The target was a putative helix-turn-helix domain from Tenacibaculum. Its binding site spanned helices and loops, mixing hydrophobic side chains with positively charged lysines and an arginine.

Target sequence: MENNVVFVSVPLQEWTDIKNMVQDISNFLQQTKDNGKPENLTVKEACEFLRCSRNTFQKYIHDGDLSVIKDQNKKYSKVTVKRSELHRFVAQRSSF

Starting binder, a nanobody (VHH): EVQLVESGGGLVQAGGSLRLSCVASGIDIRNDEMAWYRQPPGNERDWVATIGKDETEYADSVKGRFTVSRDNAKNTLYLQMNSLEPEDTATYYCWDEDRLIWGQGTLVTVSS

Predicted structure:
């Protein structure tokens, strides 16, 4: 009776190269999706990006989960939200 | 000091009307995204209406009854509330969305 146990192995370097390639493709697709889109968003646009209420958006800022840009030398200046910060925020909520 | 100060709240009978005012000081609201929110007793703040540079938007529950407007010369935001219902009872807040500034609120009570 033959024992047909077949193992398929992948060298660690090839596996690492595949993982890096997948990451590079993911980054490129994200950059392509964002091509031509503004980096600086208003609060309204940020809420649309996150599909959240204004109350929820303020909670995210208050809890320190989401960073916004405000001119610290000008009291009550208009707030700007970076698109990259929004992508970071969404990515951190998608744990593996 | 920068402030948004609401006024015009009070007690009104169902079917009545009120006009709320929000006077901004220390900032120019001319081109800001401005909004009205309301907080019914014991509940979270609900969006009511928004006025931007080129558009206005309303919550479904107030469409046709409420009108948001702005007087740039007076740096003032208005909310005209008509055909008031008991469910409109709340503290109404002025909000500058671009600057994340709340007003102090003005209480509106609609009695049946």
């Amino acid at each position: 009776m033959e024992n047909n146990v077949v193992f398929v192995s992948v060298p660690l370097q090839e596996w690492t190269d595949i993982k890096n390639m997948v990451q590079d493709i993911s980054n490129f697709l994200q950059q392509t999706k964002d091509n031509g889109k503004p980096e600086n968003l208003t609060v309204k646009e940020a809420c649309e990006f996150l599909r959240c209420s204004r109350n929820t958006f303020q909670k995210y800022i208050h809890d320190g989960d989401l960073s916004v840009i405000k001119d610290q030398n000008k009291k009550y200046s208009k707030v700007t939200v970076k698109r990259s910060e929004l992508h970071r925020f969404v990515a951190q909520r998608s744990s593996f | 000091e920068v402030q948004l100060v609401e006024s015009g709240g009070g007690l009104v009978q169902a079917g009545g009307s009120l006009r709320l005012s929000c006077v901004a000081s220390g900032i120019d609201i001319r081109n800001d995204e401005m909004a009205w929110y309301r907080q019914p007793p014991g509940n979270e703040r609900d969006w009511v209406a928004t006025i931007g540079k080129d558009e206005t938007e309303y919550a479904d529950s107030v469409k046709g009854r409420f009108t948001v407007s702005r007087d740039n010369a007076k740096n003032t935001l208005y909310l005209q509330m008509n055909s008031l219902e008991p469910e409109d009872t709340a503290t109404y807040y002025c909000w500058d969305e671009d600057r994340l500034i709340w007003g102090q609120g003005t209480l509106v009570t609609v009695s049946s």

Residues are numbered sequentially along each chain, not by an antibody scheme, and CDR1 to CDR3 are the nanobody's binding loops. Every structure and binding effect here was computed, not measured. Each candidate was made from the running best, and its mutations were carried forward only if it did better.

## Candidate 1: Glu33

Binder glutamate 33 in CDR1, which formed a salt bridge with target Lys44, was mutated to aspartate. As I read the prediction, this was a loss for binding. No reliable pose emerged; in this setting, the shorter side chain may have struggled to reach the lysine.

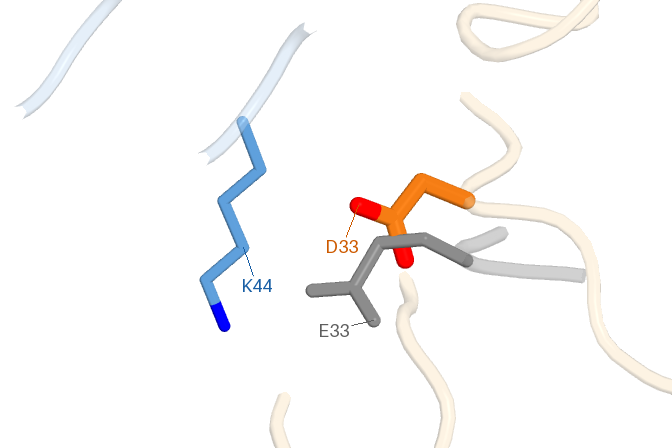
Glutamate 33 to aspartate near target Lys44, with the old side chain gray, the new one orange and the target blue. Dashes in these pictures mark polar contacts in a single prediction; the description keeps to bonds found in a majority of the models.

## Candidate 2: Arg99

The mutation was arginine 99 to valine, in CDR3. The arginine had hydrogen-bonded to the backbone of target Tyr76 and lain against Lys78 despite their like charges. With valine introduced, we saw looser predicted binding. The binder could not be placed confidently, perhaps because valine lacks arginine's reach and hydrogen-bonding group.

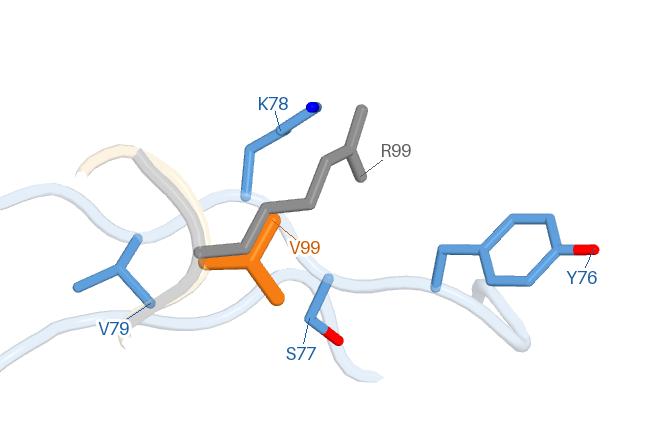
Arginine 99 to valine beside target Tyr76, Ser77, Lys78 and Val79.

## Candidate 3: Asp98, Leu100, Ile101

Three CDR3 mutations came together: aspartate 98 to threonine, leucine 100 to phenylalanine and isoleucine 101 to tryptophan. The aspartate had formed a salt bridge with target Lys78 and a backbone hydrogen bond with Val79. The leucine had touched target Val43 and Val79, and the isoleucine Tyr76. This variant was predicted to bind better and became the running best.

Thr98 kept the backbone bond without the salt bridge, Phe100 additionally reached target Ile61 and Val68, and Trp101 rested on target Lys75. Elsewhere, binder Ile27 met target Tyr76 and binder Tyr37 hydrogen-bonded to target Gln58, while binder Asp32 and Glu33 lost their salt bridges. Fuller hydrophobic packing may have outweighed those losses, though no single mutation could be credited.

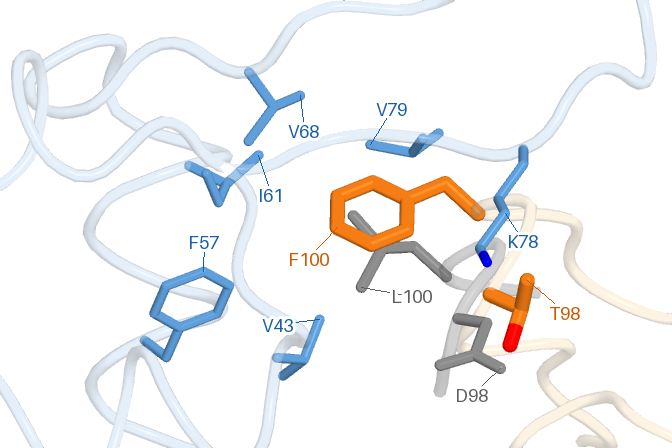
Leucine 100 to phenylalanine and aspartate 98 to threonine, with target Val43, Ile61, Val68, Lys78 and Val79.

## Candidate 4: Lys53, Asp54, Trp101

This candidate combined lysine 53 to aspartate, aspartate 54 to serine and tryptophan 101 to isoleucine. Only the tryptophan had a steady partner, target Lys75. The set was a predicted loss for binding. Ile101 returned to target Tyr76, binder Ile27 left it, and binder Glu97 stopped packing against target Arg54. The two CDR2 positions still made no lasting contact, so position 101 was the likeliest, though unproven, cause.

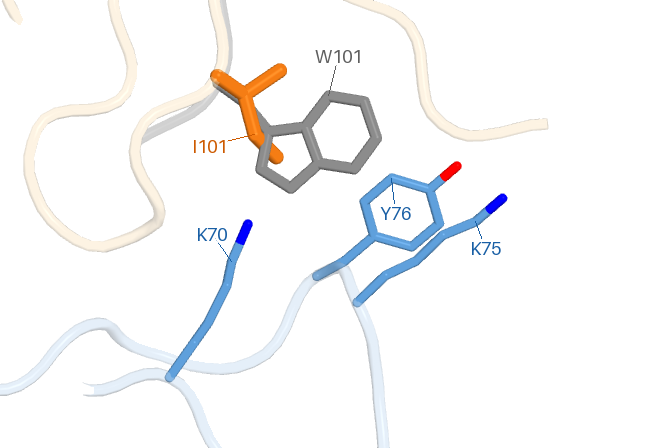
Tryptophan 101 to isoleucine near target Lys70, Lys75 and Tyr76.

## Candidate 5: Glu55, Phe100, Trp101

Glutamate 55 went to aspartate, phenylalanine 100 to leucine and tryptophan 101 to isoleucine. Their respective target partners had been Lys44, the hydrophobic patch around Val43, and Lys75. Introducing all three gave far looser modelled binding, with no dependable pose. Shrinking both aromatic residues may have cost packing, but the effects could not be separated.

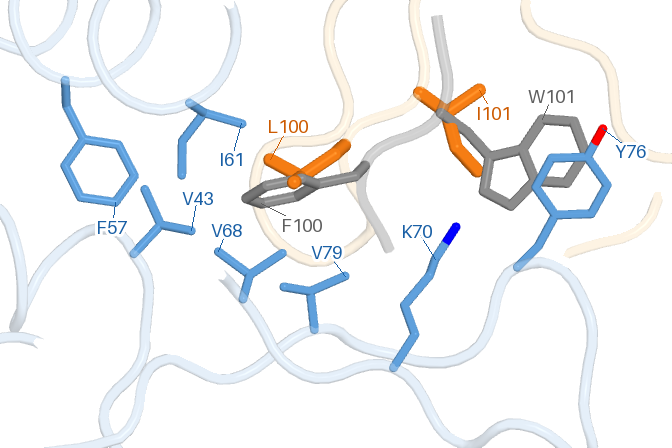
Phenylalanine 100 to leucine and tryptophan 101 to isoleucine, with target Val43, Ile61, Val68, Tyr76 and Val79.

## Candidate 6: Phe100

Binder phenylalanine 100, nestled against target Val43, Ile61, Val68 and Val79, was mutated to tryptophan. For this variant, the computed interface bound worse. The larger ring added target Phe57 and Gln58 to those partners, but binder Thr50 lost contact with target Arg54. The bulk may have shifted the binder: touching more residues need not mean fitting better.

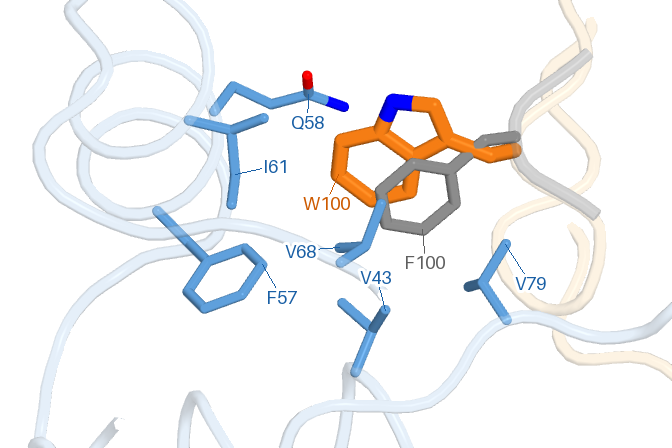
Phenylalanine 100 to tryptophan among target Val43, Phe57, Gln58, Ile61, Val68 and Val79.

## Candidate 7: Phe100 again

On the same hydrophobic patch, phenylalanine 100 was changed to glutamine. I read this as a large predicted loss for binding. No trustworthy pose was found, plausibly because burying a polar amide among nonpolar side chains costs it hydrogen bonds with water.

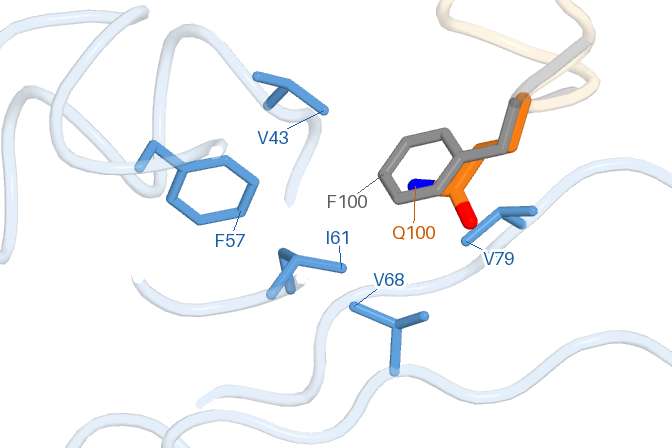
Phenylalanine 100 to glutamine, laid onto the earlier pose, with target Val43, Phe57, Ile61, Val68 and Val79.

## Candidate 8: Glu57

Binder glutamate 57 in CDR2, by now salt-bridged to target Arg54, was mutated to phenylalanine. With the ring introduced, predicted binding was far looser. The pose was uncertain, but removing a negative charge beside a basic surface was a likely cause.

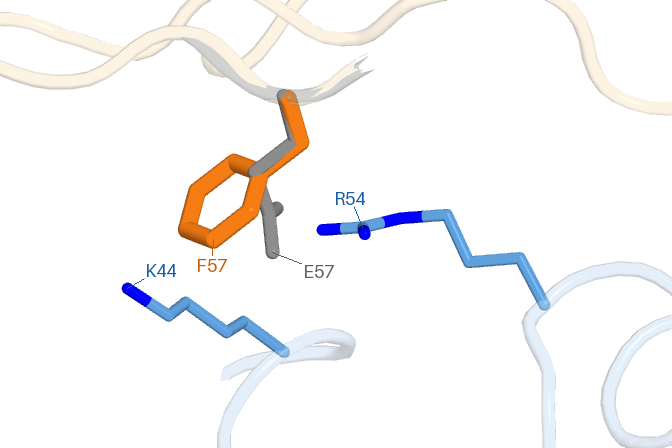
Glutamate 57 to phenylalanine, laid onto the earlier pose, near target Lys44 and Arg54.

## Candidate 9: Glu55

Binder glutamate 55 in CDR2, which paired with target Lys44, was mutated to aspartate, this time alone. The variant bound better in the prediction and became the running best. Asp55 kept the salt bridge, so the contacts did not explain the gain, although a shorter side chain may lose less freedom on binding. The result also pointed to the CDR3 mutations as candidate 5's problem.

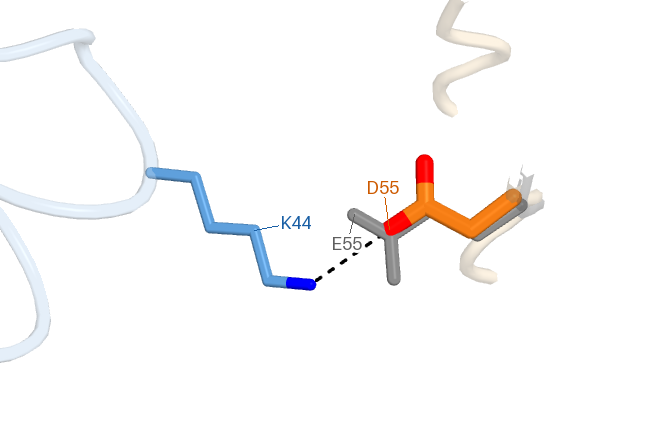
Glutamate 55 to aspartate beside target Lys44.

## Candidate 10: Arg30

Arginine 30 in CDR1, which had no lasting target contact, was changed to glutamate. The charge reversal was a non-event for predicted binding and was not kept. Glu30 found no partner either, probably lying too far away to matter.

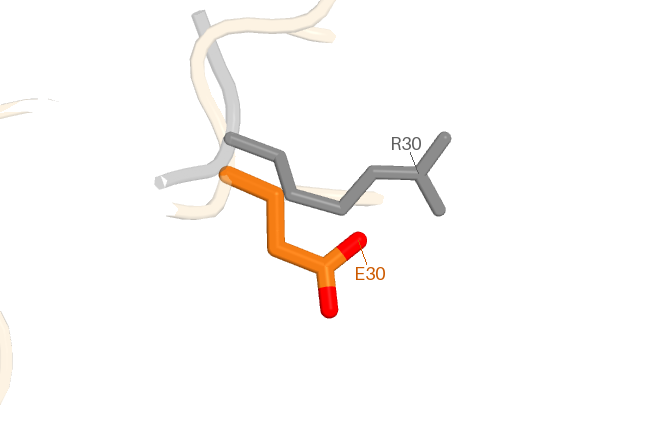
Arginine 30 to glutamate, with no target residue close enough to draw.

## Candidate 11: Thr50

Binder threonine 50 in CDR2, which leaned against target Arg54, was mutated to isoleucine. This loosened the modelled binding. Ile50 kept the contact, while binder Glu57 switched from packing against target Lys44 to forming a salt bridge with it. Those changes offered no clear explanation, though a small polar residue may suit this charged neighbourhood better.

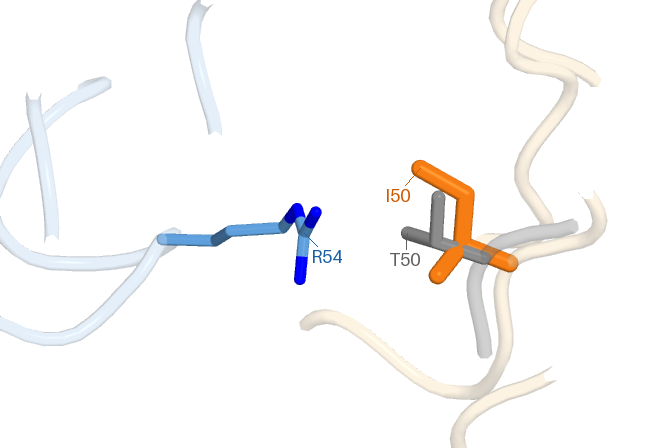
Threonine 50 to isoleucine beside target Arg54.

## Candidate 12: Ile27

Binder isoleucine 27 in CDR1, which touched target Tyr76, was changed to phenylalanine. This variant was predicted to bind about the same, so the running best stood. Phe27 met the same tyrosine, suggesting that either hydrophobic side chain could serve.

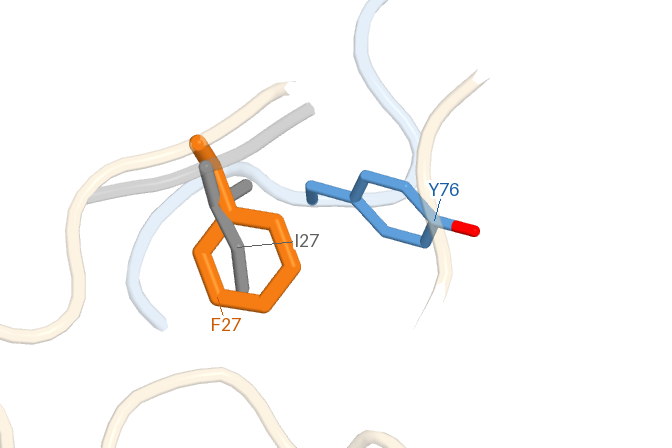
Isoleucine 27 to phenylalanine beside target Tyr76.

## Candidate 13: Thr50, Glu57, Arg99

The mutations were threonine 50 to leucine, glutamate 57 to threonine and arginine 99 to lysine. The first two residues had engaged target Arg54, with the glutamate also touching Lys44, and the arginine had held target Lys70, Tyr76 and Lys78. As I saw it, the trio was a heavy predicted loss. No convincing pose remained, possibly because two parts of the interface were disturbed at once.

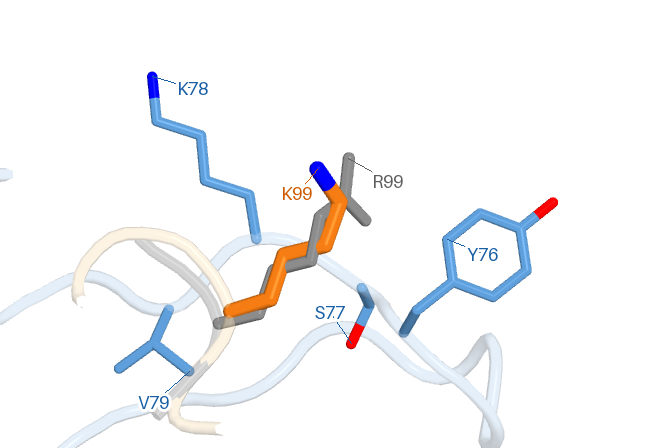
Arginine 99 to lysine near target Tyr76, Ser77, Lys78 and Val79.

## Candidate 14: Arg99

Arginine 99 alone was mutated to glutamine. It had hydrogen-bonded to target Lys70 and the Tyr76 backbone, and rested against Tyr76 and Lys78. With glutamine in place, we saw far looser computed binding. Only the bond from its backbone to target Lys70 survived, and binder Glu57 slipped off target Lys44. Arginine's contacts apparently outweighed any repulsion from target Lys78.

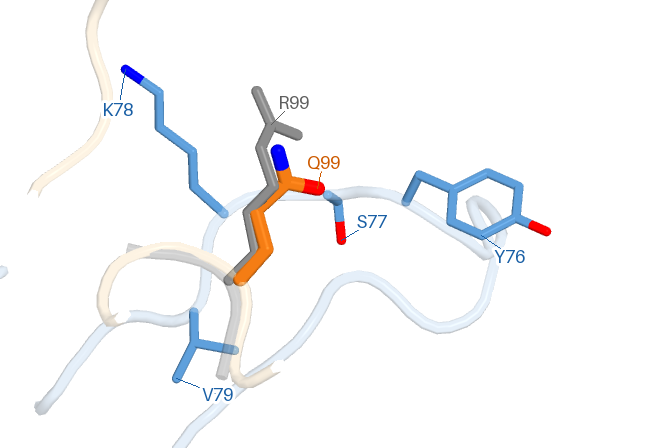
Arginine 99 to glutamine near target Tyr76, Ser77, Lys78 and Val79.

## Candidate 15: Glu33 again

Glutamate 33 to aspartate came up again, now with the glutamate lacking any steady target partner. The variant was predicted to bind better and became the running best. Asp33 only grazed target Thr42, too little to explain the gain. Unlike in candidate 1, there was no salt bridge to lose, which may be why the same mutation fared differently.

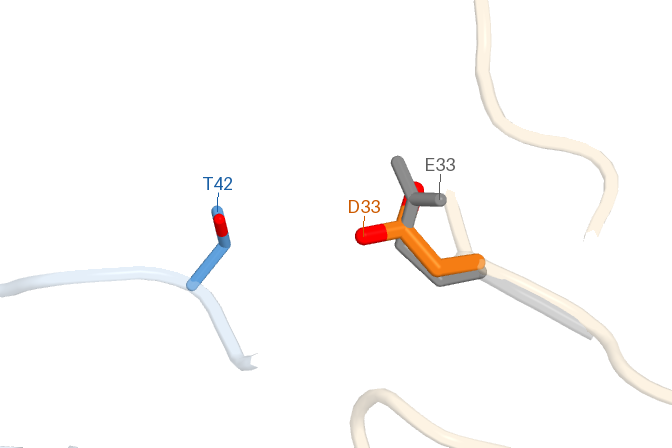
Glutamate 33 to aspartate near target Thr42.

## Candidate 16: Asp33, Glu57, Phe100

Aspartate 33 went to serine, glutamate 57 to tyrosine and phenylalanine 100 to leucine. On the target, they had respectively brushed Thr42, engaged Lys44 and Arg54, and covered the hydrophobic patch. The combination was a large loss for predicted binding and gave no reliable pose. Losing two acids and shrinking the hydrophobic residue could each have contributed.

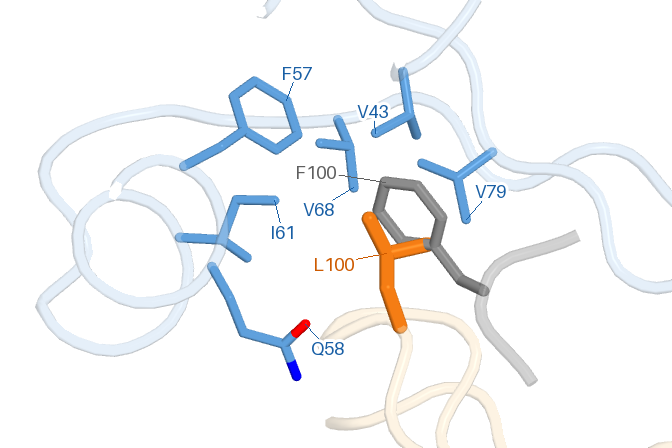
Phenylalanine 100 to leucine among target Val43, Phe57, Gln58, Ile61, Val68 and Val79.

## Candidate 17: Trp95, Glu97, Thr98

In CDR3, tryptophan 95 went to asparagine, glutamate 97 to tryptophan and threonine 98 to glutamine. Their target partners had been Gln58 for the first, Val43 and Arg54 for the second, and Lys78 and Val79 for the third. Introducing the set made modelled binding far looser. The pose was unresolved; losing the salt bridge to target Arg54 was one of several possible causes.

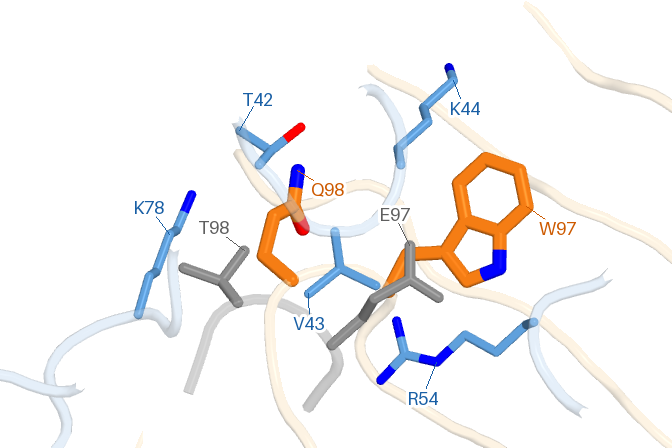
Threonine 98 to glutamine and glutamate 97 to tryptophan, with target Thr42, Val43, Lys44, Arg54 and Lys78.

## Candidate 18: Asp33

Binder aspartate 33, in faint contact with target Thr42, was mutated to glutamine. For this variant, the predicted interface bound far worse. With no dependable pose the reason stayed uncertain, but a short acid may suit this basic surface better than a longer, neutral amide.

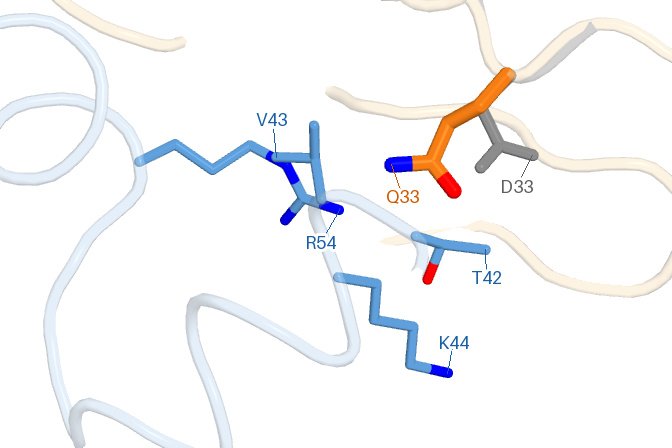
Aspartate 33 to glutamine, laid onto the earlier pose, near target Thr42, Val43, Lys44 and Arg54.

## The resulting design and its lessons

Candidate 15 was the overall best: EVQLVESGGGLVQAGGSLRLSCVASGIDIRNDDMAWYRQPPGNERDWVATIGKDDTEYADSVKGRFTVSRDNAKNTLYLQMNSLEPEDTATYYCWDETRFWWGQGTLVTVSS

It carried glutamate 33 to aspartate, glutamate 55 to aspartate, aspartate 98 to threonine, leucine 100 to phenylalanine and isoleucine 101 to tryptophan. It was predicted to bind far better than the starting nanobody, with moderate confidence in the modelled interface.

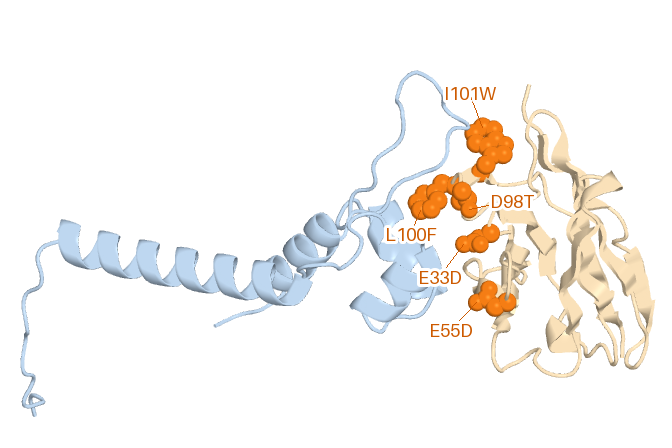
The final complex, with the target pale blue, the binder pale orange and the mutated side chains as orange spheres.

The predictions favored an interface built around CDR3. At position 100, phenylalanine covered target Val43, Ile61, Val68 and Val79, and outperformed both bulkier tryptophan and polar glutamine. At 99, arginine gripped the target loop around Tyr76, and no replacement tried matched it. Binder Thr98 paired its backbone with target Val79, Trp101 lay on target Lys75 and Tyr76, and Trp95 and Tyr37 met target Gln58, though none of these was tested alone.

The predictions also favored acids facing the target's basic residues: binder Asp55 opposite Lys44, and binder Glu57 and Glu97 opposite Arg54, with the small Thr50 alongside. Aspartate was preferred at 33, but only after other mutations were in place. The changes tried at 27 and 30 mattered little. The moves to avoid, by these predictions, were neutralizing the interface acids, adding bulk at 50 or 100, putting a polar group on the hydrophobic patch, and removing Arg99 merely because a like charge sat nearby.